Researcher: The site on this bacterial phenylacetic acid degradation-related protein is mostly beta strands, with leucines scattered among threonines, glutamines and charged residues. A nanobody has to cover the greasy parts while satisfying the polar groups beside them.

The target is: MSVKQEKVLQALRRQVSEQPLAPKMGLDLIEVSPGRSKVTMQTGSWCLNILGGIHGTAIFALIDEAFQAACNAYGTVAVALNMTLTFHQAPQVGEVLTAAAQELHRGGRTATYLISVTDSENRLIATCQALAYRKKERLPFLPDDAA

The starting nanobody is: QVQLQESGGGLVQAGGSLRLSCAASERLSSFLFVGWFRQGPGKEREFAAAIVWVFGDTYYADSVKGRFTISRDNDKNTVYLQMNSLKPDDTAVYYCAAVRSVPDSFPLTAGDFAYWGQGTQVTVSS

The two are predicted to dock like this:
Amino acid sequence: MSVKQEKVLQALRRQVSEQPLAPKMGLDLIEVSPGRSKVTMQTGSWCLNILGGIHGTAIFALIDEAFQAACNAYGTVAVALNMTLTFHQAPQVGEVLTAAAQELHRGGRTATYLISVTDSENRLIATCQALAYRKKERLPFLPDDAA
Amino acid sequence: QVQLQESGGGLVQAGGSLRLSCAASERLSSFLFVGWFRQGPGKEREFAAAIVWVFGDTYYADSVKGRFTISRDNDKNTVYLQMNSLKPDDTAVYYCAAVRSVPDSFPLTAGDFAYWGQGTQVTVSS
């Protein structure tokens, strides 16, 4: 990993940890590198839906955090064009869920990602197929010597 | 306890076709990737084909692209490998494999998969 790449990842980790949504939802960025990430989310009573299960929007927030970190880890801005989410099974309330994102294909302006959400017993909770649009702009929070 | 069972292997003449099937003890929709690997004589286990179960996207090793087709049947809880235009170099034990989480890297390797079948022998004679 180059010195410039290391500085990009350090700035990204800081920005992700400091965004207001992350502490409110218990999102924790565990791993990040260009095109790859892992994020955890502590579930609990704060994210219950009307049936007493984990709200789908909470699971999506976990997925989006993993996707956002992975696709922006190159140091330039990437935004979502499409995200298709499938729920496979309900997680147990109170479980820690893990989202893992991986870039599968990198085109000229786009990249395709797969994101899985698993619980502590490695059961597949949800999957997401996402399409990122890659801009030329440098991430606005990078220090001058990172890119 | 996940069990994967391959079937459909056998002896075939070069240029011929075979269809492999893999059945599972649980719903294949509980996995992210389901696929096929193969191990030829004296070689390491290598990726052949995989499908992202819920989305249907398919991936192939260059050596089989255009000749092999992976498909799924959710109602029968089965994944298939249709192998056409078989060559003697396709002779191998073919393994069904599955995993619940995204791989650490792409392209796929055997290390990315957690659940394995016992294998079925495919022998292509010249």

Modeller: All structures and binding changes here come from computational prediction, with nothing measured at the bench. Numbering runs sequentially along each chain, without an antibody scheme. Each candidate is compared with the working design, the best one so far.

Researcher: In the binder's CDR3, Val102 rests against target Ala100, Gln102, Leu114 and Ile115, and its backbone hydrogen-bonds to Ser116. I need a binder at least as good as the start. Does V102S clear that bar?

Modeller: No, it is predicted to fall far short, with no reliable binding pose. Serine is smaller and polar, so it probably covers this largely nonpolar patch poorly.

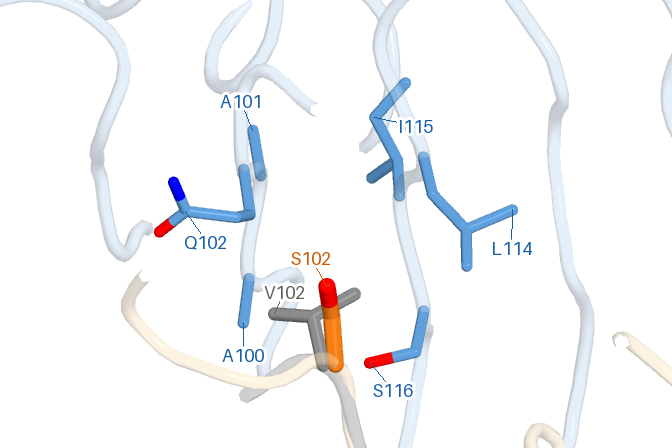
V102S overlaid on the earlier pose near target Ala100, Gln102 and Leu114, with the old side chain gray, the new one orange and target residues blue. In every panel, a dashed line is a polar contact in that particular model; a bond that most other predictions lack is treated as absent in the text.

Researcher: Next along the binder, Pro103 only grazes target Gln102. Weaker or stronger with P103S?

Modeller: Much weaker in the prediction, and the nanobody cannot be placed confidently. With so little direct contact, proline may matter because its ring restricts the shape of CDR3.

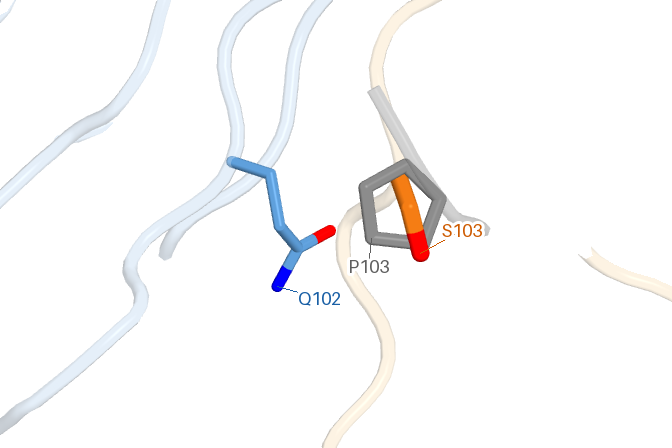
P103S on the earlier pose, beside target Gln102.

Researcher: Asp57 in CDR2 hydrogen-bonds to target Gln129. Is D57N a gain-of-affinity substitution?

Modeller: Yes, predicted affinity improves, and this becomes the working design. Asn57 keeps the bond to Gln129. A neutral amide may cost less than a carboxylate to withdraw from water against an uncharged partner.

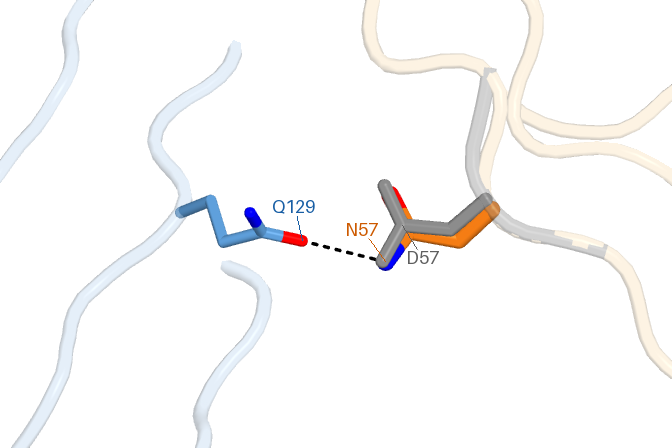
D57N beside target Gln129.

Researcher: Arg100 in CDR3 leans on target Asn122. Does R100F at least match the working design?

Modeller: No, it is computed to be far worse, without a dependable pose. A phenyl ring cannot offer arginine's charge or hydrogen bonds, which plausibly suit this polar target loop.

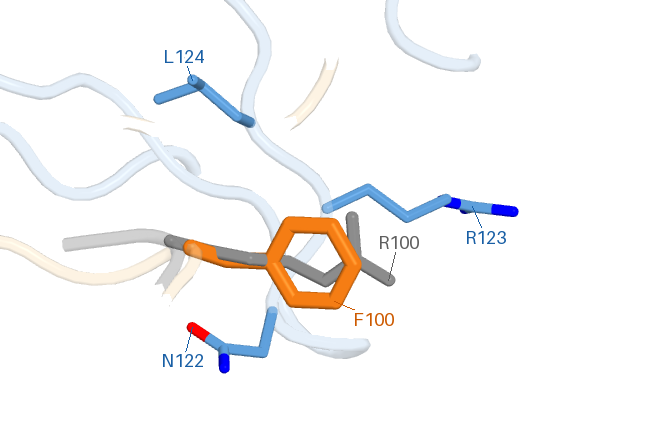
R100F on the earlier pose, near target Asn122, Arg123 and Leu124.

Researcher: Phe55 in CDR2 lies across target Thr84, Leu114, Thr127, Cys128 and Gln129. Is the binder weaker or stronger with F55I?

Modeller: Far weaker, by prediction, and no convincing complex emerges. Isoleucine is still hydrophobic, so the ring's breadth and flatness are probably what suit these strands.

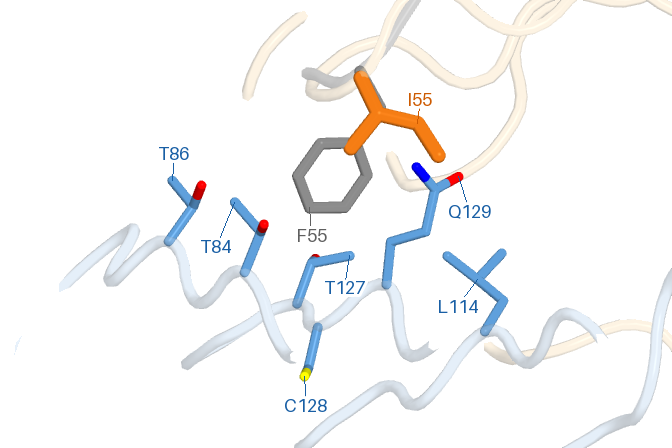
F55I on the earlier pose, by target Thr84, Thr127 and Gln129.

Researcher: Phe31 in CDR1 just brushes target Leu124. Does F31Y gain affinity?

Modeller: No, it reduces predicted affinity. Tyr31 brushes Leu124 just as lightly, so the contacts don't explain the cost of the added hydroxyl.

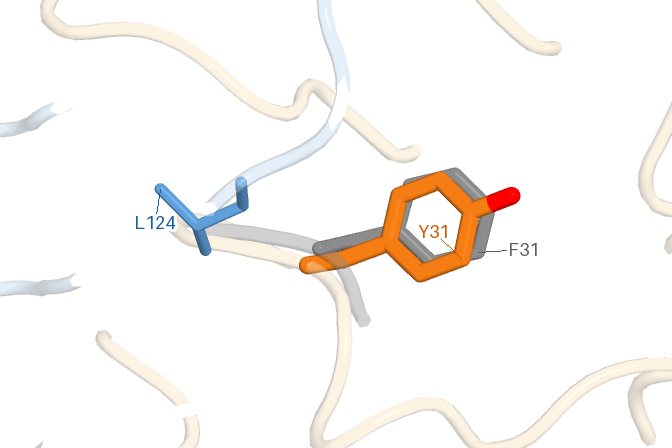
F31Y beside target Leu124.

Researcher: Back to binder Val102, on the patch around target Ala100 and Leu114. Does V102T, similar in shape, meet the bar?

Modeller: No, it is predicted to fall short. Thr102 keeps its backbone bond to target Ser116 and adds hydrogen bonds to that side chain and the backbones of Ala100 and Ser116. It still meets Ala100 and Gln102, but loses Leu114 and Ile115. The new bonds apparently don't repay the lost nonpolar packing and the cost of burying a hydroxyl.

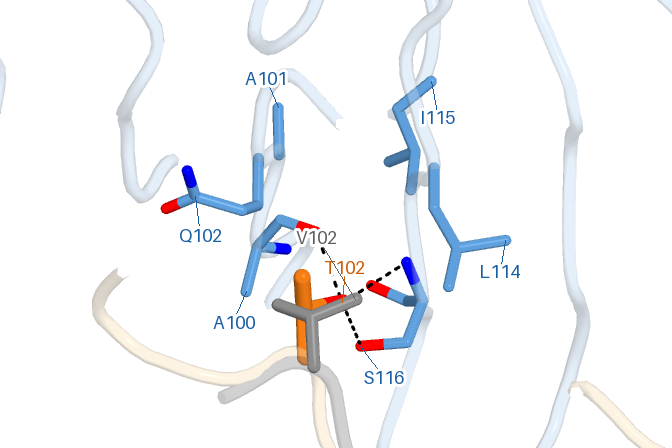
V102T among target Ala100, Gln102, Leu114 and Ser116.

Researcher: Asp104 in CDR3 forms salt bridges with target Arg36 and Lys38, and its backbone bonds to Arg36. Weaker or stronger with D104Y?

Modeller: Much weaker as modelled, with the pose left uncertain. Neutral tyrosine cannot form salt bridges with those positive side chains, which is the likely cause.

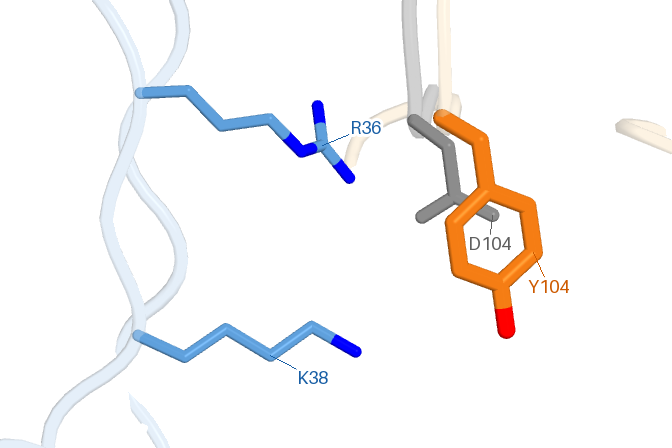
D104Y with target Arg36 and Lys38.

Researcher: Leu32 in CDR1 sits against target Leu114 and Thr127. Does L32V raise affinity?

Modeller: Yes, computed affinity improves, and it joins D57N in the working design. Val32 contacts target Leu114 and Leu124. Elsewhere, binder Phe33 and Tyr59 now reach target Leu104, and binder Val102 packs against target Ser116. The shorter side chain may let its neighbours settle closer.

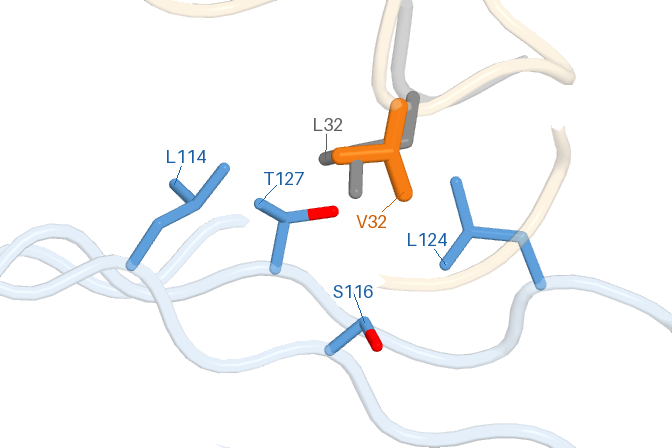
L32V among target Leu114, Ser116, Leu124 and Thr127.

Researcher: Binder Val54 contacts target Thr86 and His88, binder Val102 covers its patch around target Ala100, and binder Ser105 skims target Gln102. Does V54A+V102A+S105T hold level with the working design?

Modeller: No, the prediction puts it far below, with no trustworthy pose. Trimming two valines may remove too much packing, though no single substitution can be blamed.

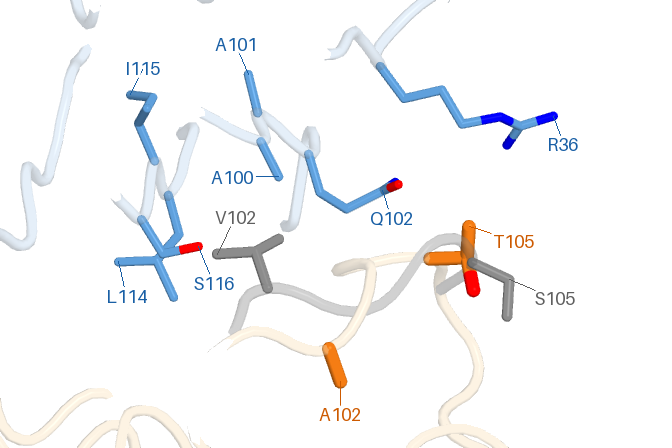
V102A+S105T on the earlier pose, near target Arg36, Ala100, Gln102 and Leu114.

Researcher: Phe33 in CDR1 touches target Leu104 and Leu114. Does F33L weaken or strengthen binding?

Modeller: It weakens predicted binding. Leu33 has no stable target contact, and binder Val32, Val54 and Tyr59 lose target Leu124, His88 and Leu104, respectively. Binder Arg100 gains a bond to the backbone of target Asn122, but losing the ring seems to loosen the wider packing in this design.

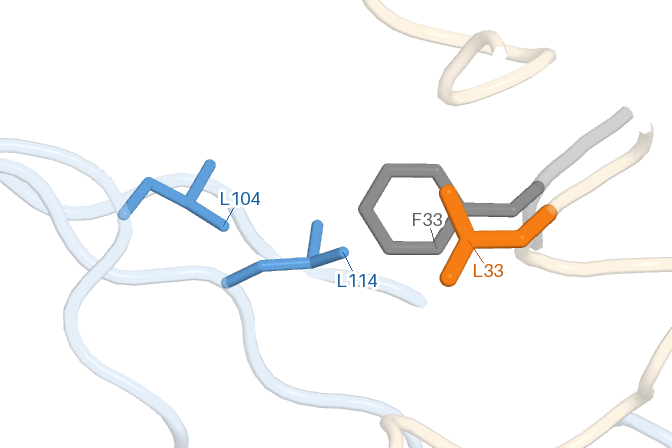
F33L near target Leu104 and Leu114.

Researcher: Binder Ser30 and Pro103 lightly touch target Leu124 and Gln102, respectively, while binder Asn57 bonds to target Gln129. Is S30F+N57P+P103R a gain in affinity?

Modeller: No, expected affinity drops sharply, and there is no clear pose. Losing the amide or changing where prolines constrain the loops could be responsible, but the effects can't be separated.

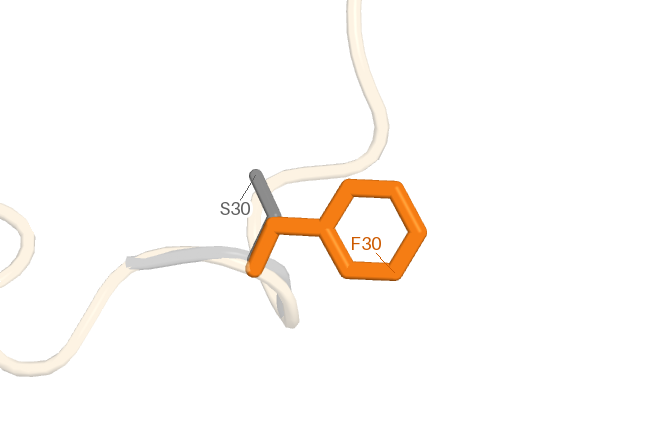
S30F on the earlier pose, with no target residue close enough to draw.

Researcher: Binder Val102 now packs against target Ala100, Gln102, Leu114, Ile115 and Ser116. Does V102A alone clear the bar?

Modeller: No, it is predicted to miss by a wide margin and has no reliable placement. In these surroundings, a lone methyl probably leaves the patch underfilled.

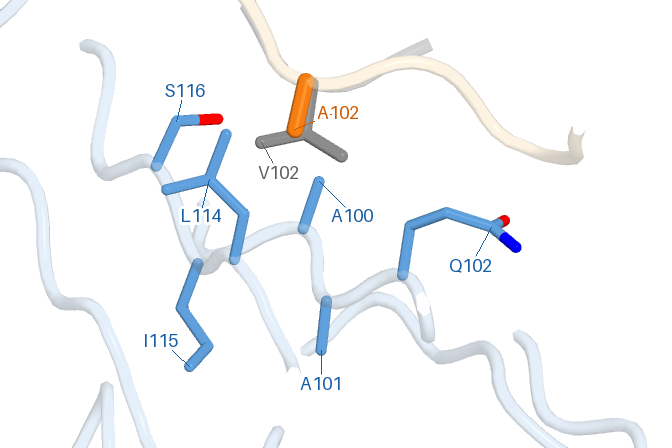
V102A on the earlier pose, by target Ala100, Leu114 and Ser116.

Researcher: Consider F33L+V102A+S105T. Binder Phe33 meets target Leu104 and Leu114, binder Val102 shares Leu114 as part of its patch, and binder Ser105 skims target Gln102. Weaker or stronger?

Modeller: Stronger in the prediction, so all three enter the working design. Leu33 contacts target Leu114. Ala102 contacts target Ala100 and Leu114 and keeps its backbone bond to Ser116, while Thr105 only skims Gln102. Binder Val54 gains target Thr127 and binder Pro103 settles on Gln102, though binder Phe55 loses Leu114.

F33L and V102A each hurt alone, so the effects don't simply add. Shrinking two side chains around Leu114 together may let the binder reseat. Thr105 could also contribute, and the credit belongs to the set.

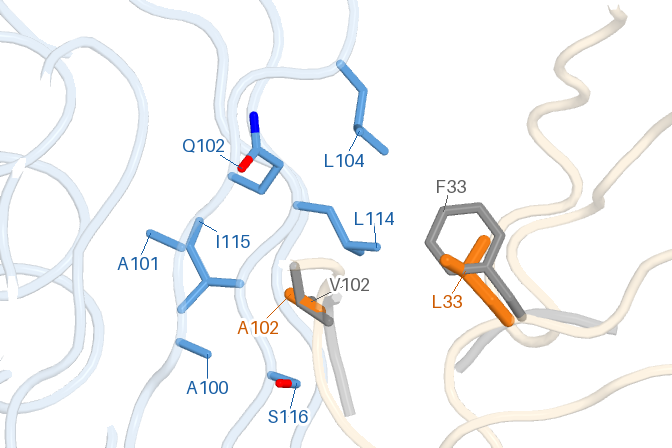
F33L+V102A around target Ala100, Leu104, Leu114 and Ser116.

Researcher: Binder Phe55 still covers target Thr84, Thr127, Cys128 and Gln129, while binder Ser30 and Tyr115 graze target Leu124 and Asn122, respectively. Does S30R+F55I+Y115M improve affinity?

Modeller: No, modelled affinity falls steeply, without a credible pose. F55I is a reasonable suspect given its earlier result alone, but the other two may contribute.

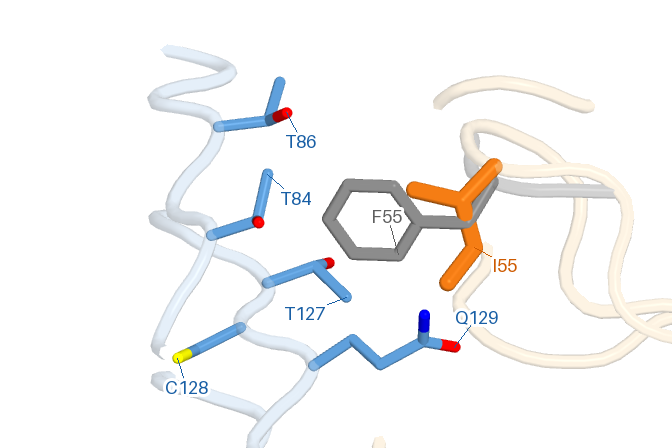
F55I on the earlier pose, near target Thr84, Thr127, Cys128 and Gln129.

Researcher: The binder's Ala114, in CDR3, makes no lasting target contact. Is A114D at least as good as the working design?

Modeller: Yes, it is predicted to roughly match it, but without a gain it isn't carried forward. The aspartate only brushes target Asn122, and is probably too peripheral to matter much.

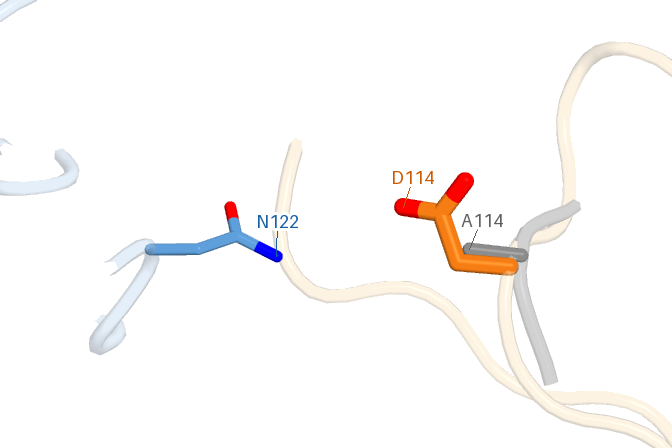
A114D beside target Asn122.

Researcher: Binder Asn57 hydrogen-bonds to target Gln129. Weaker or stronger with N57S?

Modeller: Stronger, as computed, and the working design takes it. Ser57 bonds to the same glutamine, so that contact alone doesn't explain the gain. A smaller neutral side chain may make the bond more easily.

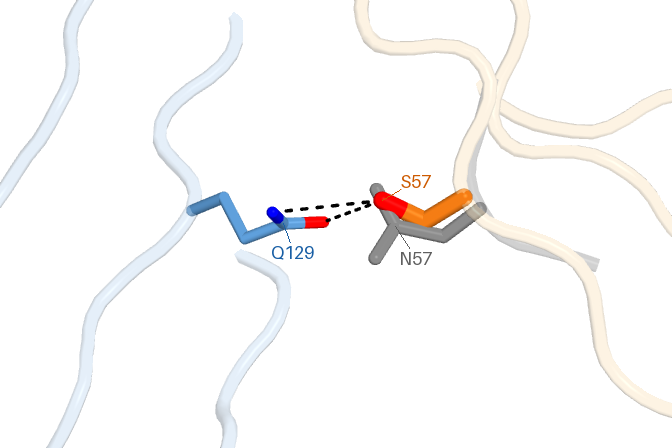
N57S beside target Gln129.

Researcher: Is F55E a gain-of-affinity substitution, replacing the binder's ring over target Thr84, Thr127, Cys128 and Gln129?

Modeller: No, it greatly reduces predicted affinity, and no pose is well supported. Glutamate likely gives up the ring's packing while bringing a charge to uncharged neighbours.

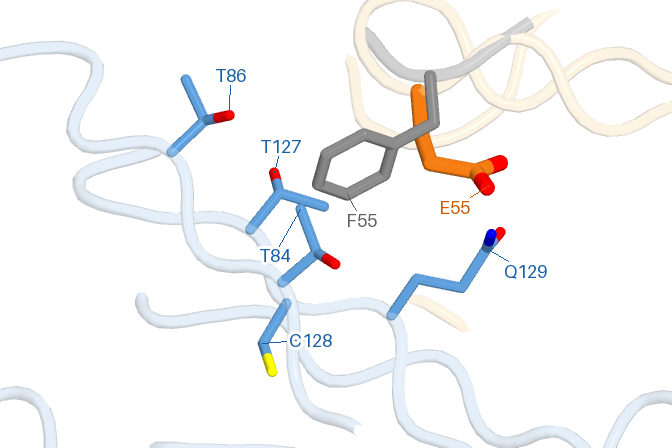
F55E on the earlier pose, by target Thr84, Thr127, Cys128 and Gln129.

Researcher: Which candidate is best overall?

Modeller: The one carrying L32V+F33L+D57S+V102A+S105T relative to the start. It is predicted to be far better than the starting nanobody, with a confidently modelled interface.

Its sequence is: QVQLQESGGGLVQAGGSLRLSCAASERLSSFVLVGWFRQGPGKEREFAAAIVWVFGSTYYADSVKGRFTISRDNDKNTVYLQMNSLKPDDTAVYYCAAVRSAPDTFPLTAGDFAYWGQGTQVTVSS

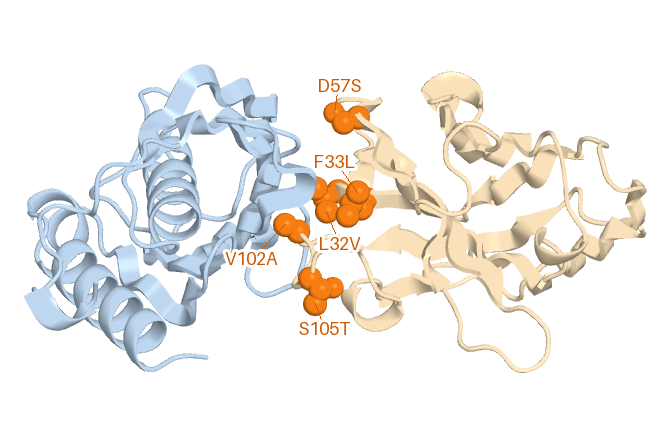
The whole final complex, with the target pale blue, the binder pale orange and side chains that differ from the start as orange spheres.

Researcher: What does this target want from a binder?

Modeller: The predictions favor a closely fitted nonpolar centre, with binder Val32, Leu33, Val52 and Ala102 around target Leu114, and a backbone hydrogen bond from position 102 to target Ser116. Sizes there depend on one another: Leu33 and Ala102 are favored only in the combination that includes both and Thr105. Alongside, binder Tyr59 and Phe106 cover target Leu104, and binder Val54 meets target Thr86, His88 and Thr127.

In CDR2, they favor an aromatic ring at 55 and a small, neutral hydrogen-bonding side chain at 57 for target Gln129. In CDR3, they favor arginine at 100 by target Asn122, proline at 103, and a negative charge at 104 facing target Arg36 and Lys38.

They argue against polar side chains at binder position 102, tyrosine at 31, and giving up Phe55, Arg100, Pro103 or Asp104. Extra hydrogen bonds need not make up for lost packing, and a substitution disfavored alone may still be worth testing with its neighbours.